The target is an aminotransferase class I/class II large domain-containing protein from an Anaerolineae bacterium: MEAATTALTADQTWLIDRNDTYRQRRDVVIAALHSLGLDARVPRGSLYVWSPIPAGRSSVEFANQMLEEAQVSLTPGTVFGPSGEGYVRISLTAPIQRIELAMQRLIAFLQTSEGKAI

The starting binder is a nanobody (VHH) of 121 residues: QVQLVESGGGLVQAGGSLRLSCAASGYTFNNIIMGWFRQAPGKEREGVAAMLGSTGFALYADSVKGRFTISRDKGKNTVYLQMDSLKPEDTATYYCAAKDLYDDDPGLRHWGQGTQVTVSS

Predicted complex (target, then binder):
Amino acid sequence: MEAATTALTADQTWLIDRNDTYRQRRDVVIAALHSLGLDARVPRGSLYVWSPIPAGRSSVEFANQMLEEAQVSLTPGTVFGPSGEGYVRISLTAPIQRIELAMQRLIAFLQTSEGKAI
Amino acid sequence: QVQLVESGGGLVQAGGSLRLSCAASGYTFNNIIMGWFRQAPGKEREGVAAMLGSTGFALYADSVKGRFTISRDKGKNTVYLQMDSLKPEDTATYYCAAKDLYDDDPGLRHWGQGTQVTVSS
């Protein structure tokens, strides 16, 4: 059972990488983060994007602020252990229109509060 | 080697319009984000607009939202910047920029030589 589960996980990773829907969602998220100077690496075969957060904040504080101020739900990296501090995780499981709206809200909020432009 | 060629700059009165073009070569269409930066004399270069080639998702600086529109010709690796309701503060050298979204260096960009836009009051 473990061997079959491992093989299915590897197959799903490859299929996710080639799936146009998830690729388009991923590319939108990466483009938005990079426009803000948040140098997230492009994931391969993942339903999630890991992003650094702006300096001077904890992952929990940033995630709470984004939910309260911009209505963007992010997972603080510390949910996955102390090494996740300084990061948030963004899910690619929503429709692309919702992801685009979330990224526009993220950009609008951080451009205003961080004084940065594209 | 990526090469970017801008055109369409010029002199225009405030309230007028210009359309900039940027043709890219040496890139595949689907992995690129292309856009525009500008630099006025004595100021830092700033982002204006960008577009993701794979989806058409567009980003704008707050100062140009509603006035500038980025668009693309998917078949020719060309992006356009339609600049309407121009103001004197839009006066700058406008640079086309391109980024391989999947490059290991997320800060790496390729730059054109720039085109001058001058908006007279």
């Amino acid at each position: 059972m473990e061997a079959a589960t491992t093989a299915l996980t590897a197959d799903q990773t490859w299929l996710i990488d080639r799936n146009d829907t998830y690729r388009q969602r991923r590319d939108v998220v990466i483009a938005a983060l990079h426009s803000l100077g948040l140098d997230a690496r492009v994931p391969r075969g993942s339903l999630y994007v890991w992003s650094p957060i702006p300096a001077g904040r904890s992952s929990v504080e940033f995630a709470n602020q984004m939910l309260e101020e911009a209505q963007v739900s992010l997972t603080p990296g510390t949910v996955f252990g102390p090494s996740g501090e300084g990061y948030v995780r963004i899910s690619l499981t929503a429709p692309i229109q919702r992801i685009e709206l979330a990224m526009q809200r993220l950009i609008a909020f951080l451009q205003t509060s961080e004084g940065k432009a594209i | 080697q990526v090469q970017l060629v801008e055109s369409g700059g010029g002199l225009v009165q405030a309230g007028g319009s210009l359309r900039l073009s940027c043709a890219a070569s040496g890139y595949t269409f689907n992995n690129i984000i292309m856009g525009w930066f500008r630099q006025a004399p004595g100021k830092e270069r700033e982002g204006v607009a960008a577009m993701l080639g794979s989806t058409g998702f567009a980003l704008y600086a707050d100062s140009v939202k509603g006035r500038f529109t980025i668009s693309r010709d998917k078949g020719k690796n060309t992006v356009y910047l339609q600049m309407d309701s121009l103001k004197p503060e839009d006066t700058a050298t406008y640079y086309c920029a391109a980024k391989d979204l999947y490059d290991d260096d997320p800060g790496l960009r390729h730059w054109g030589q720039g085109t001058q836009v001058t908006v007279s009051s």

The site spans a target helix around D27 to H34, the following loop through R44, and a second helix bearing E100, Q104 and I107. The binder's CDR2 lies against both helices, while CDR3 reaches from the first helix to the loop. Residues are numbered sequentially along each chain, without an antibody numbering scheme.

All structures and binding outcomes here are computed predictions, not laboratory measurements. Every mutation is in the binder, and each variant is built on and compared with the baseline, the best design so far. Mutations carry forward only when their variant becomes the baseline.

## Variant 1: F57V and L108M

F57V shrinks a CDR2 aromatic residue that rests against target V28, E100 and Q104. L108M alters a CDR3 residue with no stable target contact. The change seems to hurt predicted binding greatly, and the binder can no longer be placed reliably. Valine may be too short to bridge the helices as phenylalanine does, although L108M could also contribute.

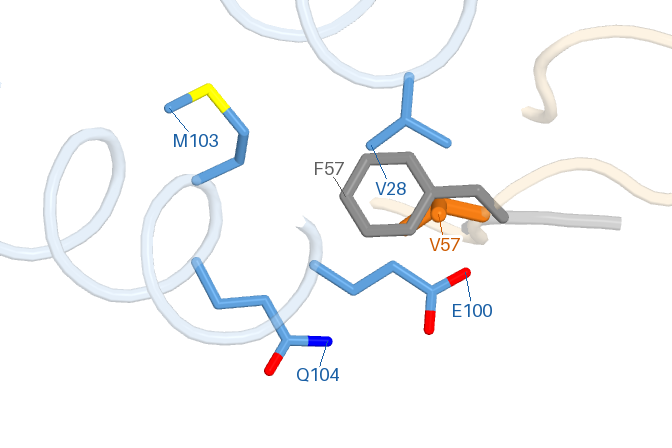
F57V is overlaid on the baseline pose, with the old side chain gray, the new one orange, and target V28, E100, M103 and Q104 blue. Throughout, dashed lines are the polar contacts of just the one model drawn; only those that persist from model to model count as bonds in the text.

## Variant 2: I33L and T55L

I33L reshapes a CDR1 residue that grazes target A31, and T55L enlarges a CDR2 residue lying against Q24 and V28. The predicted effect is that binding gets weaker.

L33 now packs against A31, but L55 keeps only Q24. Binder L52 also loses target V28, and binder P106 loses H34. The new leucines may disturb the fit along the first helix, outweighing the local gain.

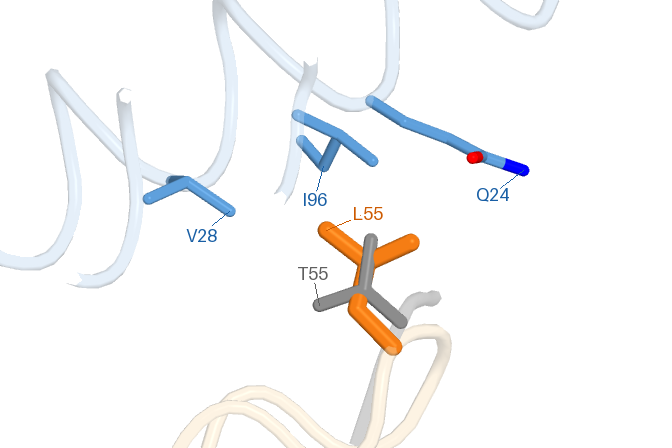
T55L is shown beside target Q24, V28 and I96.

## Variant 3: K99M and L101P

In CDR3, K99M removes a charge beside target H34, and L101P replaces a leucine covering D27, I30 and A31. In this variant, predicted recognition of the target is far poorer than in the baseline. No dependable pose emerges. Proline restricts the backbone and lacks leucine's reach, so it may distort CDR3, but its effect cannot be separated from the loss of lysine.

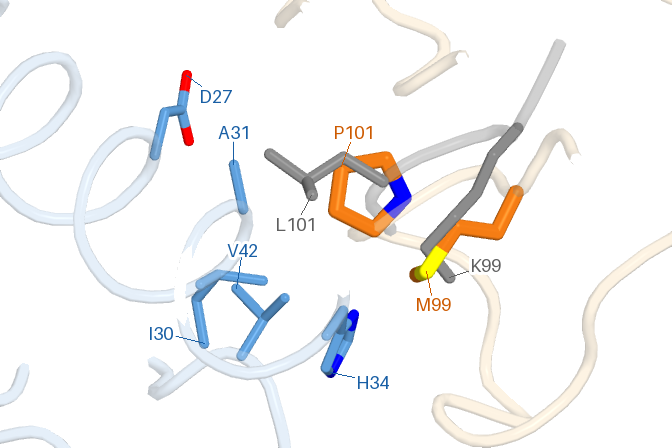
L101P and K99M appear with target D27, I30, A31 and H34.

## Variant 4: S54K and L59Y

In CDR2, S54K replaces a serine that hydrogen-bonds to target D27, and L59Y enlarges a leucine touching I107 and I118. With these mutations, the modelled binder appears to bind much less tightly, and its position is uncertain. Lysine could in principle pair with D27, but it may be too long for serine's place, or tyrosine may crowd the second helix.

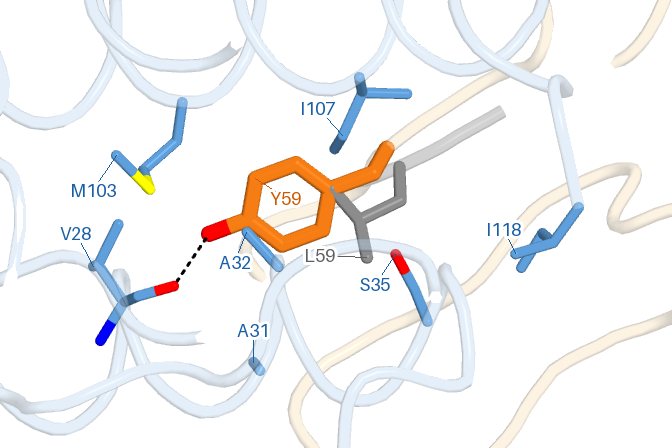
L59Y is shown among target A31, A32, I107 and I118.

## Variant 5: K99Q and P106R

K99Q neutralizes the lysine beside target H34, while P106R replaces a CDR3 proline resting on H34 and D39. After these mutations, the binder is expected to bind far more loosely. The model offers no trustworthy contacts. Any attraction between arginine and D39 may fail to repay the loss of proline's rigidity or lysine's packing.

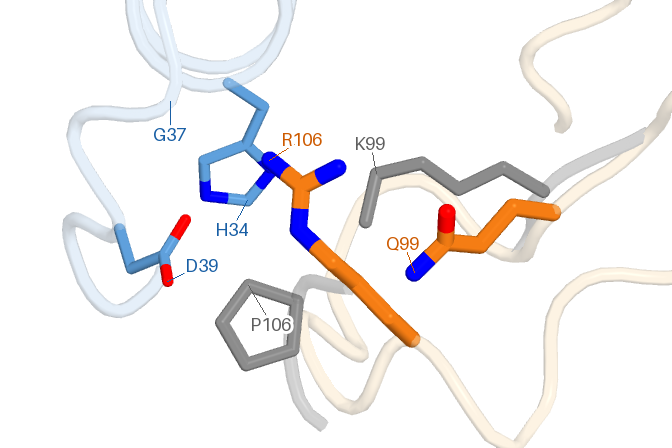
P106R and K99Q are overlaid on the baseline pose near target H34, G37 and D39.

## Variant 6: I33A and L52M

I33A trims the side chain that brushes target A31, and L52M replaces a CDR2 leucine seated on D27 and V28. The change seems to hurt badly in the prediction, leaving the binding mode unresolved. Both positions stay nonpolar, which suggests that size and shape matter as well as hydrophobicity at one or both.

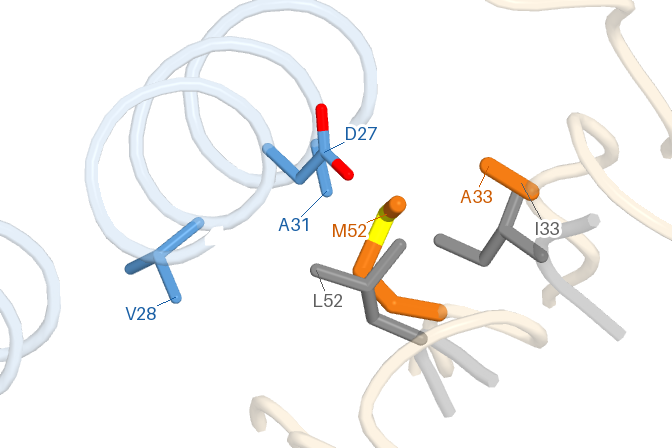
L52M and I33A appear beside target D27, V28 and A31.

## Variant 7: T55I and L101T

T55I removes a hydroxyl near target Q24 and V28, while L101T shortens the leucine on D27, I30 and A31. The predicted effect is much weaker binding, with no well-defined complex. A small polar threonine may cover I30 and A31 poorly, though the added bulk at binder position 55 could share the blame.

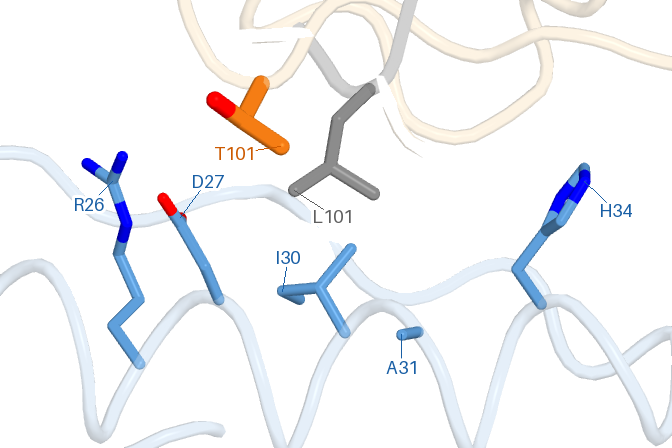
L101T is shown with target D27, I30, A31 and H34.

## Variant 8: L52R and Y102F

L52R adds a charge where leucine meets target D27 and V28. Y102F removes the hydroxyl of a CDR3 tyrosine that hydrogen-bonds to R26 and D27 and packs against D27 and V42. In this variant, computed recognition is far poorer than in the baseline.

The pose is too uncertain to interpret. Arginine may be costly to bury against V28, and the separate effect of Y102F is unknown.

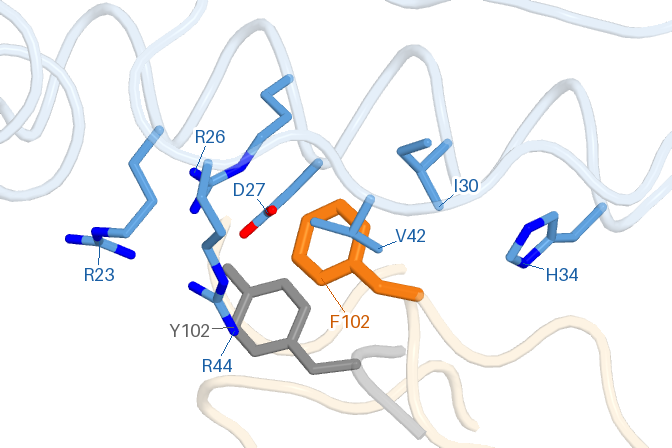
Y102F is overlaid on the baseline pose near target R26, D27, V42 and R44.

## Variant 9: I32V and K99Q

I32V shortens a CDR1 residue with no lasting target contact, and K99Q replaces the lysine on target H34. With this pair, the binder is predicted to bind much less tightly and finds no reliable placement. K99Q has now fared badly with different partners, hinting that lysine's length or charge matters, although I32 could be supporting the binder's own loops.

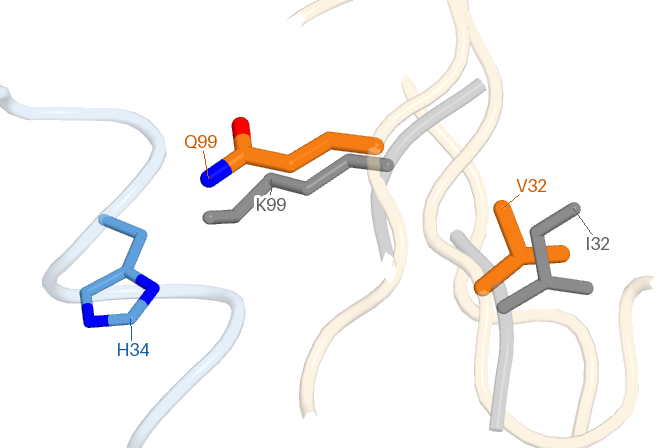
K99Q and I32V are shown with target H34.

## Variant 10: F57I and L101Y

F57I removes the ring on target V28, E100 and Q104, while L101Y introduces one where leucine meets D27, I30 and A31. After the exchange, the binder is predicted to bind far more loosely, and its orientation is unresolved. Isoleucine may not reproduce phenylalanine's broad face, and tyrosine may be too large for its place on the helix.

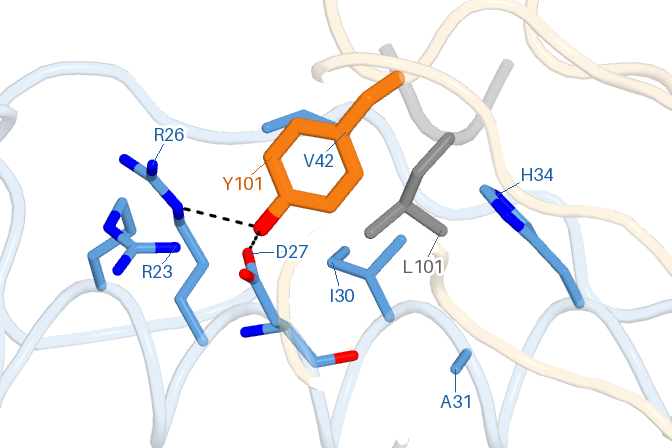
L101Y appears among target R26, D27, I30, A31 and H34.

## Variant 11: T55V and Y102P

T55V swaps a hydroxyl for a methyl beside target Q24 and V28. Y102P replaces the tyrosine that engages R26, D27 and V42. The change seems to do great harm to modelled binding, and no credible pose remains. Because valine nearly preserves threonine's shape, a proline-induced change in the CDR3 backbone is the more plausible cause, though neither mutation is tested alone.

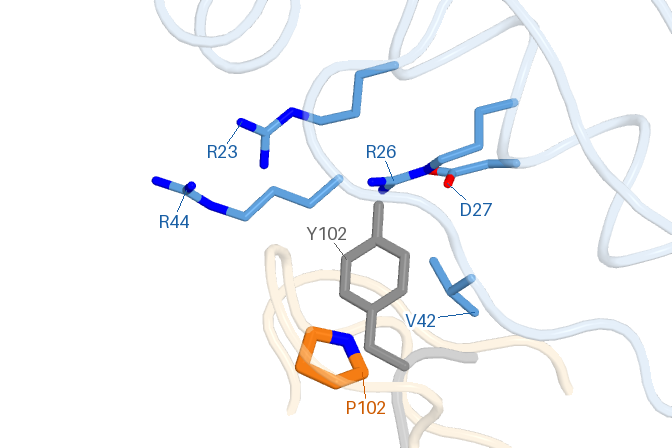
Y102P is shown near target R26, D27, V42 and R44.

## Variant 12: F57E and D104S

F57E puts an acid in place of the ring on target V28, E100 and Q104. D104S removes a CDR3 acid that only skims R41. The expected effect is that binding gets far weaker, and the new contacts cannot be assigned. Glutamate may be repelled by E100 and poorly suited to V28, while D104 may have offered some attraction to the loop's arginines.

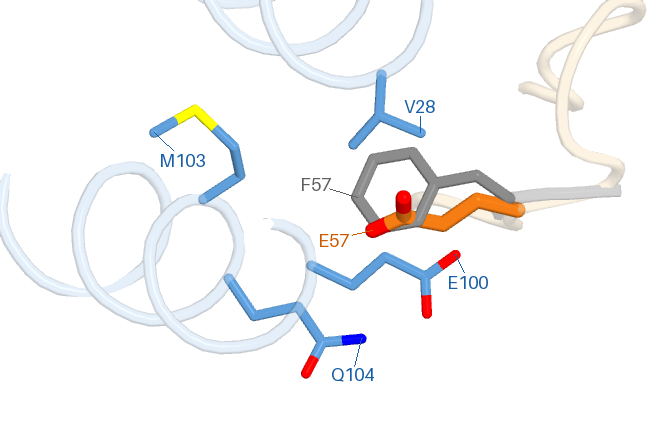
F57E is overlaid on the baseline pose beside target V28, E100, M103 and Q104.

## Variant 13: A50P and L59N

In CDR2, A50P replaces an alanine in marginal contact with target I118, and L59N replaces the leucine on I107 and I118. In this variant, predicted recognition falls far below that of the baseline, with no settled arrangement of the chains. Proline may disrupt the strand leading into the CDR2 loop, and polar asparagine is probably a poor partner for isoleucines.

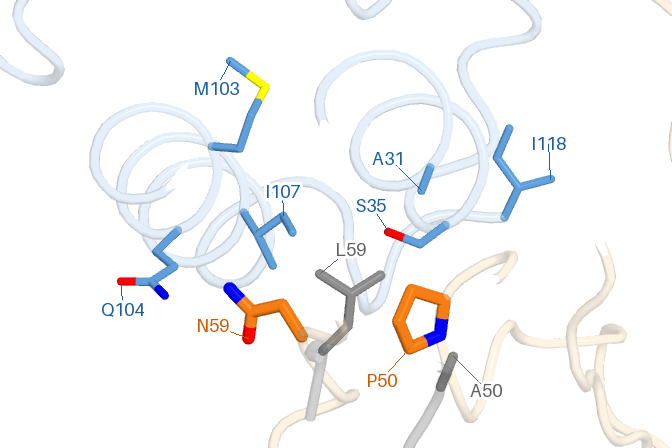
L59N and A50P appear with target A31, S35, I107 and I118.

## Variant 14: L101E and Y102E

L101E and Y102E place neighboring acids in CDR3, where leucine touches target D27, I30 and A31 and tyrosine engages R26, D27 and V42. With both, the modelled binder appears to bind much less tightly, so the starting design is still the baseline. No pose is dependable. Possible causes are repulsion from D27 and the loss of nonpolar cover over I30.

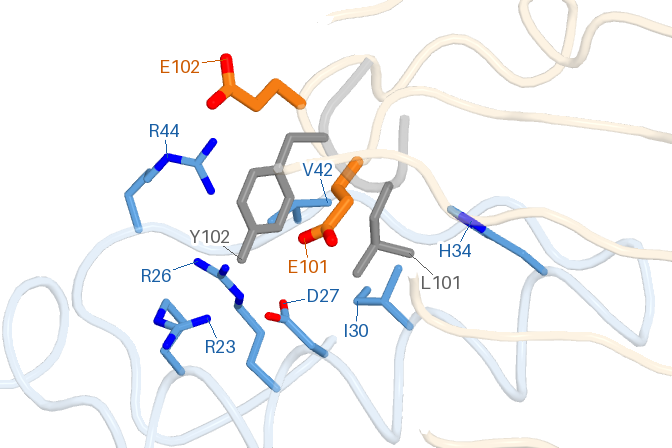
Y102E and L101E are shown near target R26, D27, I30 and R44.

## Variant 15: Y102E and G107A

Y102E replaces the tyrosine on target R26, D27 and V42, and G107A adds a methyl to a CDR3 glycine with no stable contact. After these mutations, the binder is predicted to bind more tightly, and this variant becomes the baseline.

E102 forms a salt bridge with target R44, and A107 packs against D39. The pose shifts, bringing binder I33 onto target I30 and H34, and binder framework residue F37 onto H34. In exchange, binder T55, F57 and L101 lose contact with target Q24, Q104 and A31, respectively.

Charge pairing and a stiffer CDR3 may both favor the new seating, so neither mutation earns sole credit. The contrast with variant 14 suggests that L101E is damaging there, that E102 needs A107, or both.

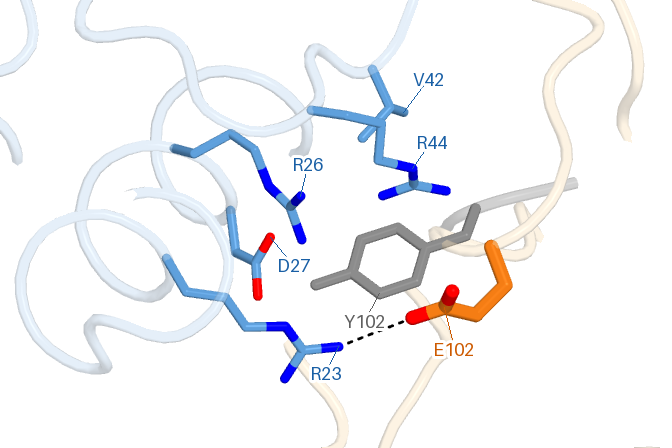
Y102E is shown near target R26, D27, V42 and R44.

## Variant 16: N30D and A50M

N30D adds a charge at a CDR1 position with no persistent target contact. A50M lengthens an alanine that, in the shifted pose, just reaches target A31 and S35. The change seems to help predicted binding, and both mutations join Y102E and G107A in the baseline.

M50 packs against target S35, and binder framework residue G47 gains a backbone-to-backbone hydrogen bond with the same serine, while binder L52 loses contact with A31. D30 still has no steady partner on the target. Methionine plausibly fills space at the end of the helix, though an indirect contribution from N30D cannot be excluded.

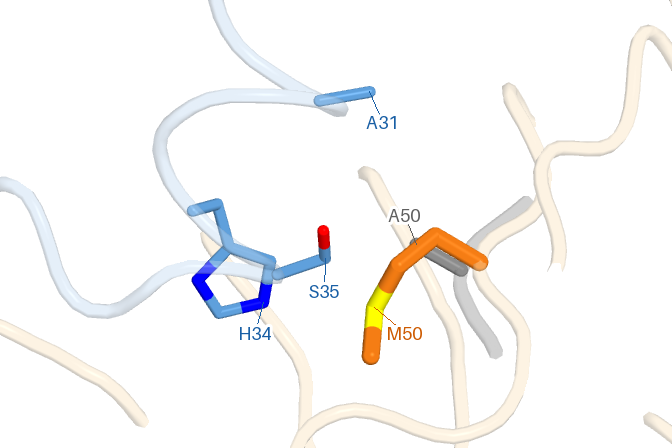
A50M appears beside target A31, H34 and S35.

## Variant 17: L52Q and F57Q

L52Q replaces the leucine on target D27 and V28, and F57Q replaces the ring now resting on V28 and E100. The computed effect is far weaker binding, so the baseline is unchanged. The model cannot place the binder with any assurance. Both old side chains cover V28, and polar amides probably make a poor substitute for that hydrophobic patch.

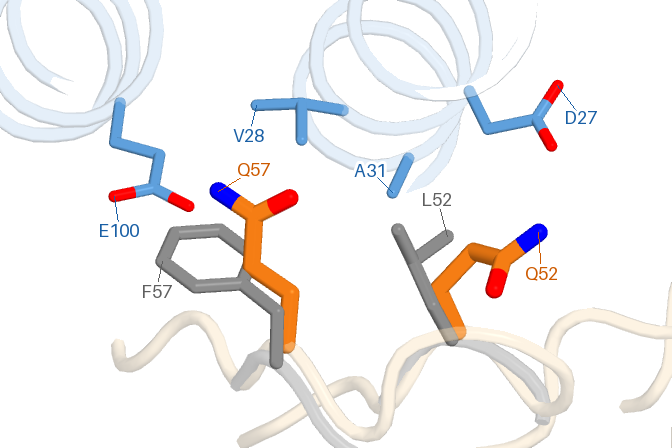
F57Q and L52Q are overlaid on the baseline pose near target D27, V28, A31 and E100.

## Variant 18: I33T and P106T

I33T replaces the isoleucine now packed against target I30, A31 and H34. P106T replaces the proline lying along D39, A40 and R41. In this variant, expected recognition is much poorer than in the baseline, and the complex is ill-defined. Threonine may provide too little nonpolar surface at position 33, too little backbone restraint at 106, or both.

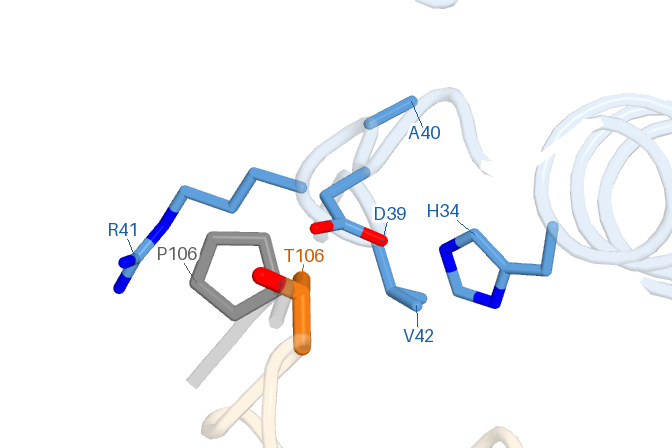
P106T is shown with target H34, D39, A40, R41 and V42.

## The final design and what the target favors

The best design is variant 16, which carries N30D, A50M, Y102E and G107A: QVQLVESGGGLVQAGGSLRLSCAASGYTFDNIIMGWFRQAPGKEREGVAMMLGSTGFALYADSVKGRFTISRDKGKNTVYLQMDSLKPEDTATYYCAAKDLEDDDPALRHWGQGTQVTVSS

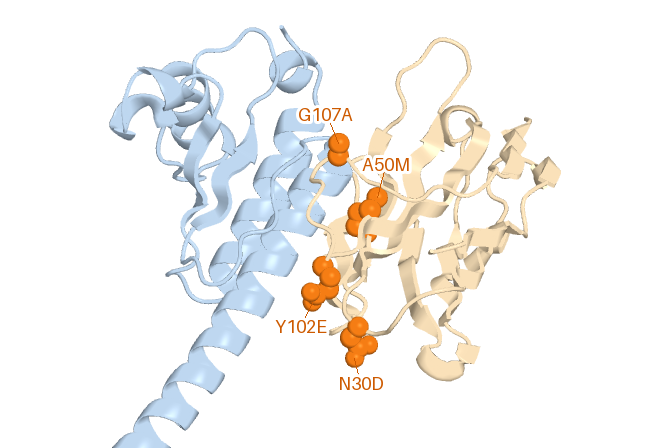
The final complex shows the target in pale blue and the binder in pale orange, with side chains that differ from the start as orange spheres.

This design is predicted to bind far better than the start, and its interface is modelled with confidence. Since mutations come in pairs, preferences at single positions remain inferences.

Along the first helix, the predictions favor well-fitted hydrophobic side chains. Binder L52 and aromatic F57 cover target V28, I33 and L101 cover I30, and F37 and the long M50 meet S35. Binder L59 spans from target A31 and A32 to Q104 and I107 on the second helix. Lysine is favored at binder position 99, against I30 and H34. The framework adds hydrogen bonds involving backbone atoms, from G47 to target S35 and Q111, Y60 to Q104, and D62 to Q111.

At the target loop, the predictions favor compact residues flanked by complementary charges. Binder P106 and A107 rest on target D39, while binder R109 forms a salt bridge with D39 and a hydrogen bond with H34. Target R44 pairs with binder E102 in variant 15 but with D104 in the final design, which argues for an acid in this part of CDR3 more than for one fixed pairing.

The predictions disfavor variants that put polar or charged residues at binder positions 52, 57, 59 or 101, introduce proline at 50, 101 or 102, or replace K99 or P106. Even variants with nonpolar swaps at established contacts fare poorly. The favored designs keep the hydrophobic core intact, match charges at the loop, and add nonpolar bulk where a small residue, as at 50 or 107, falls short of the target.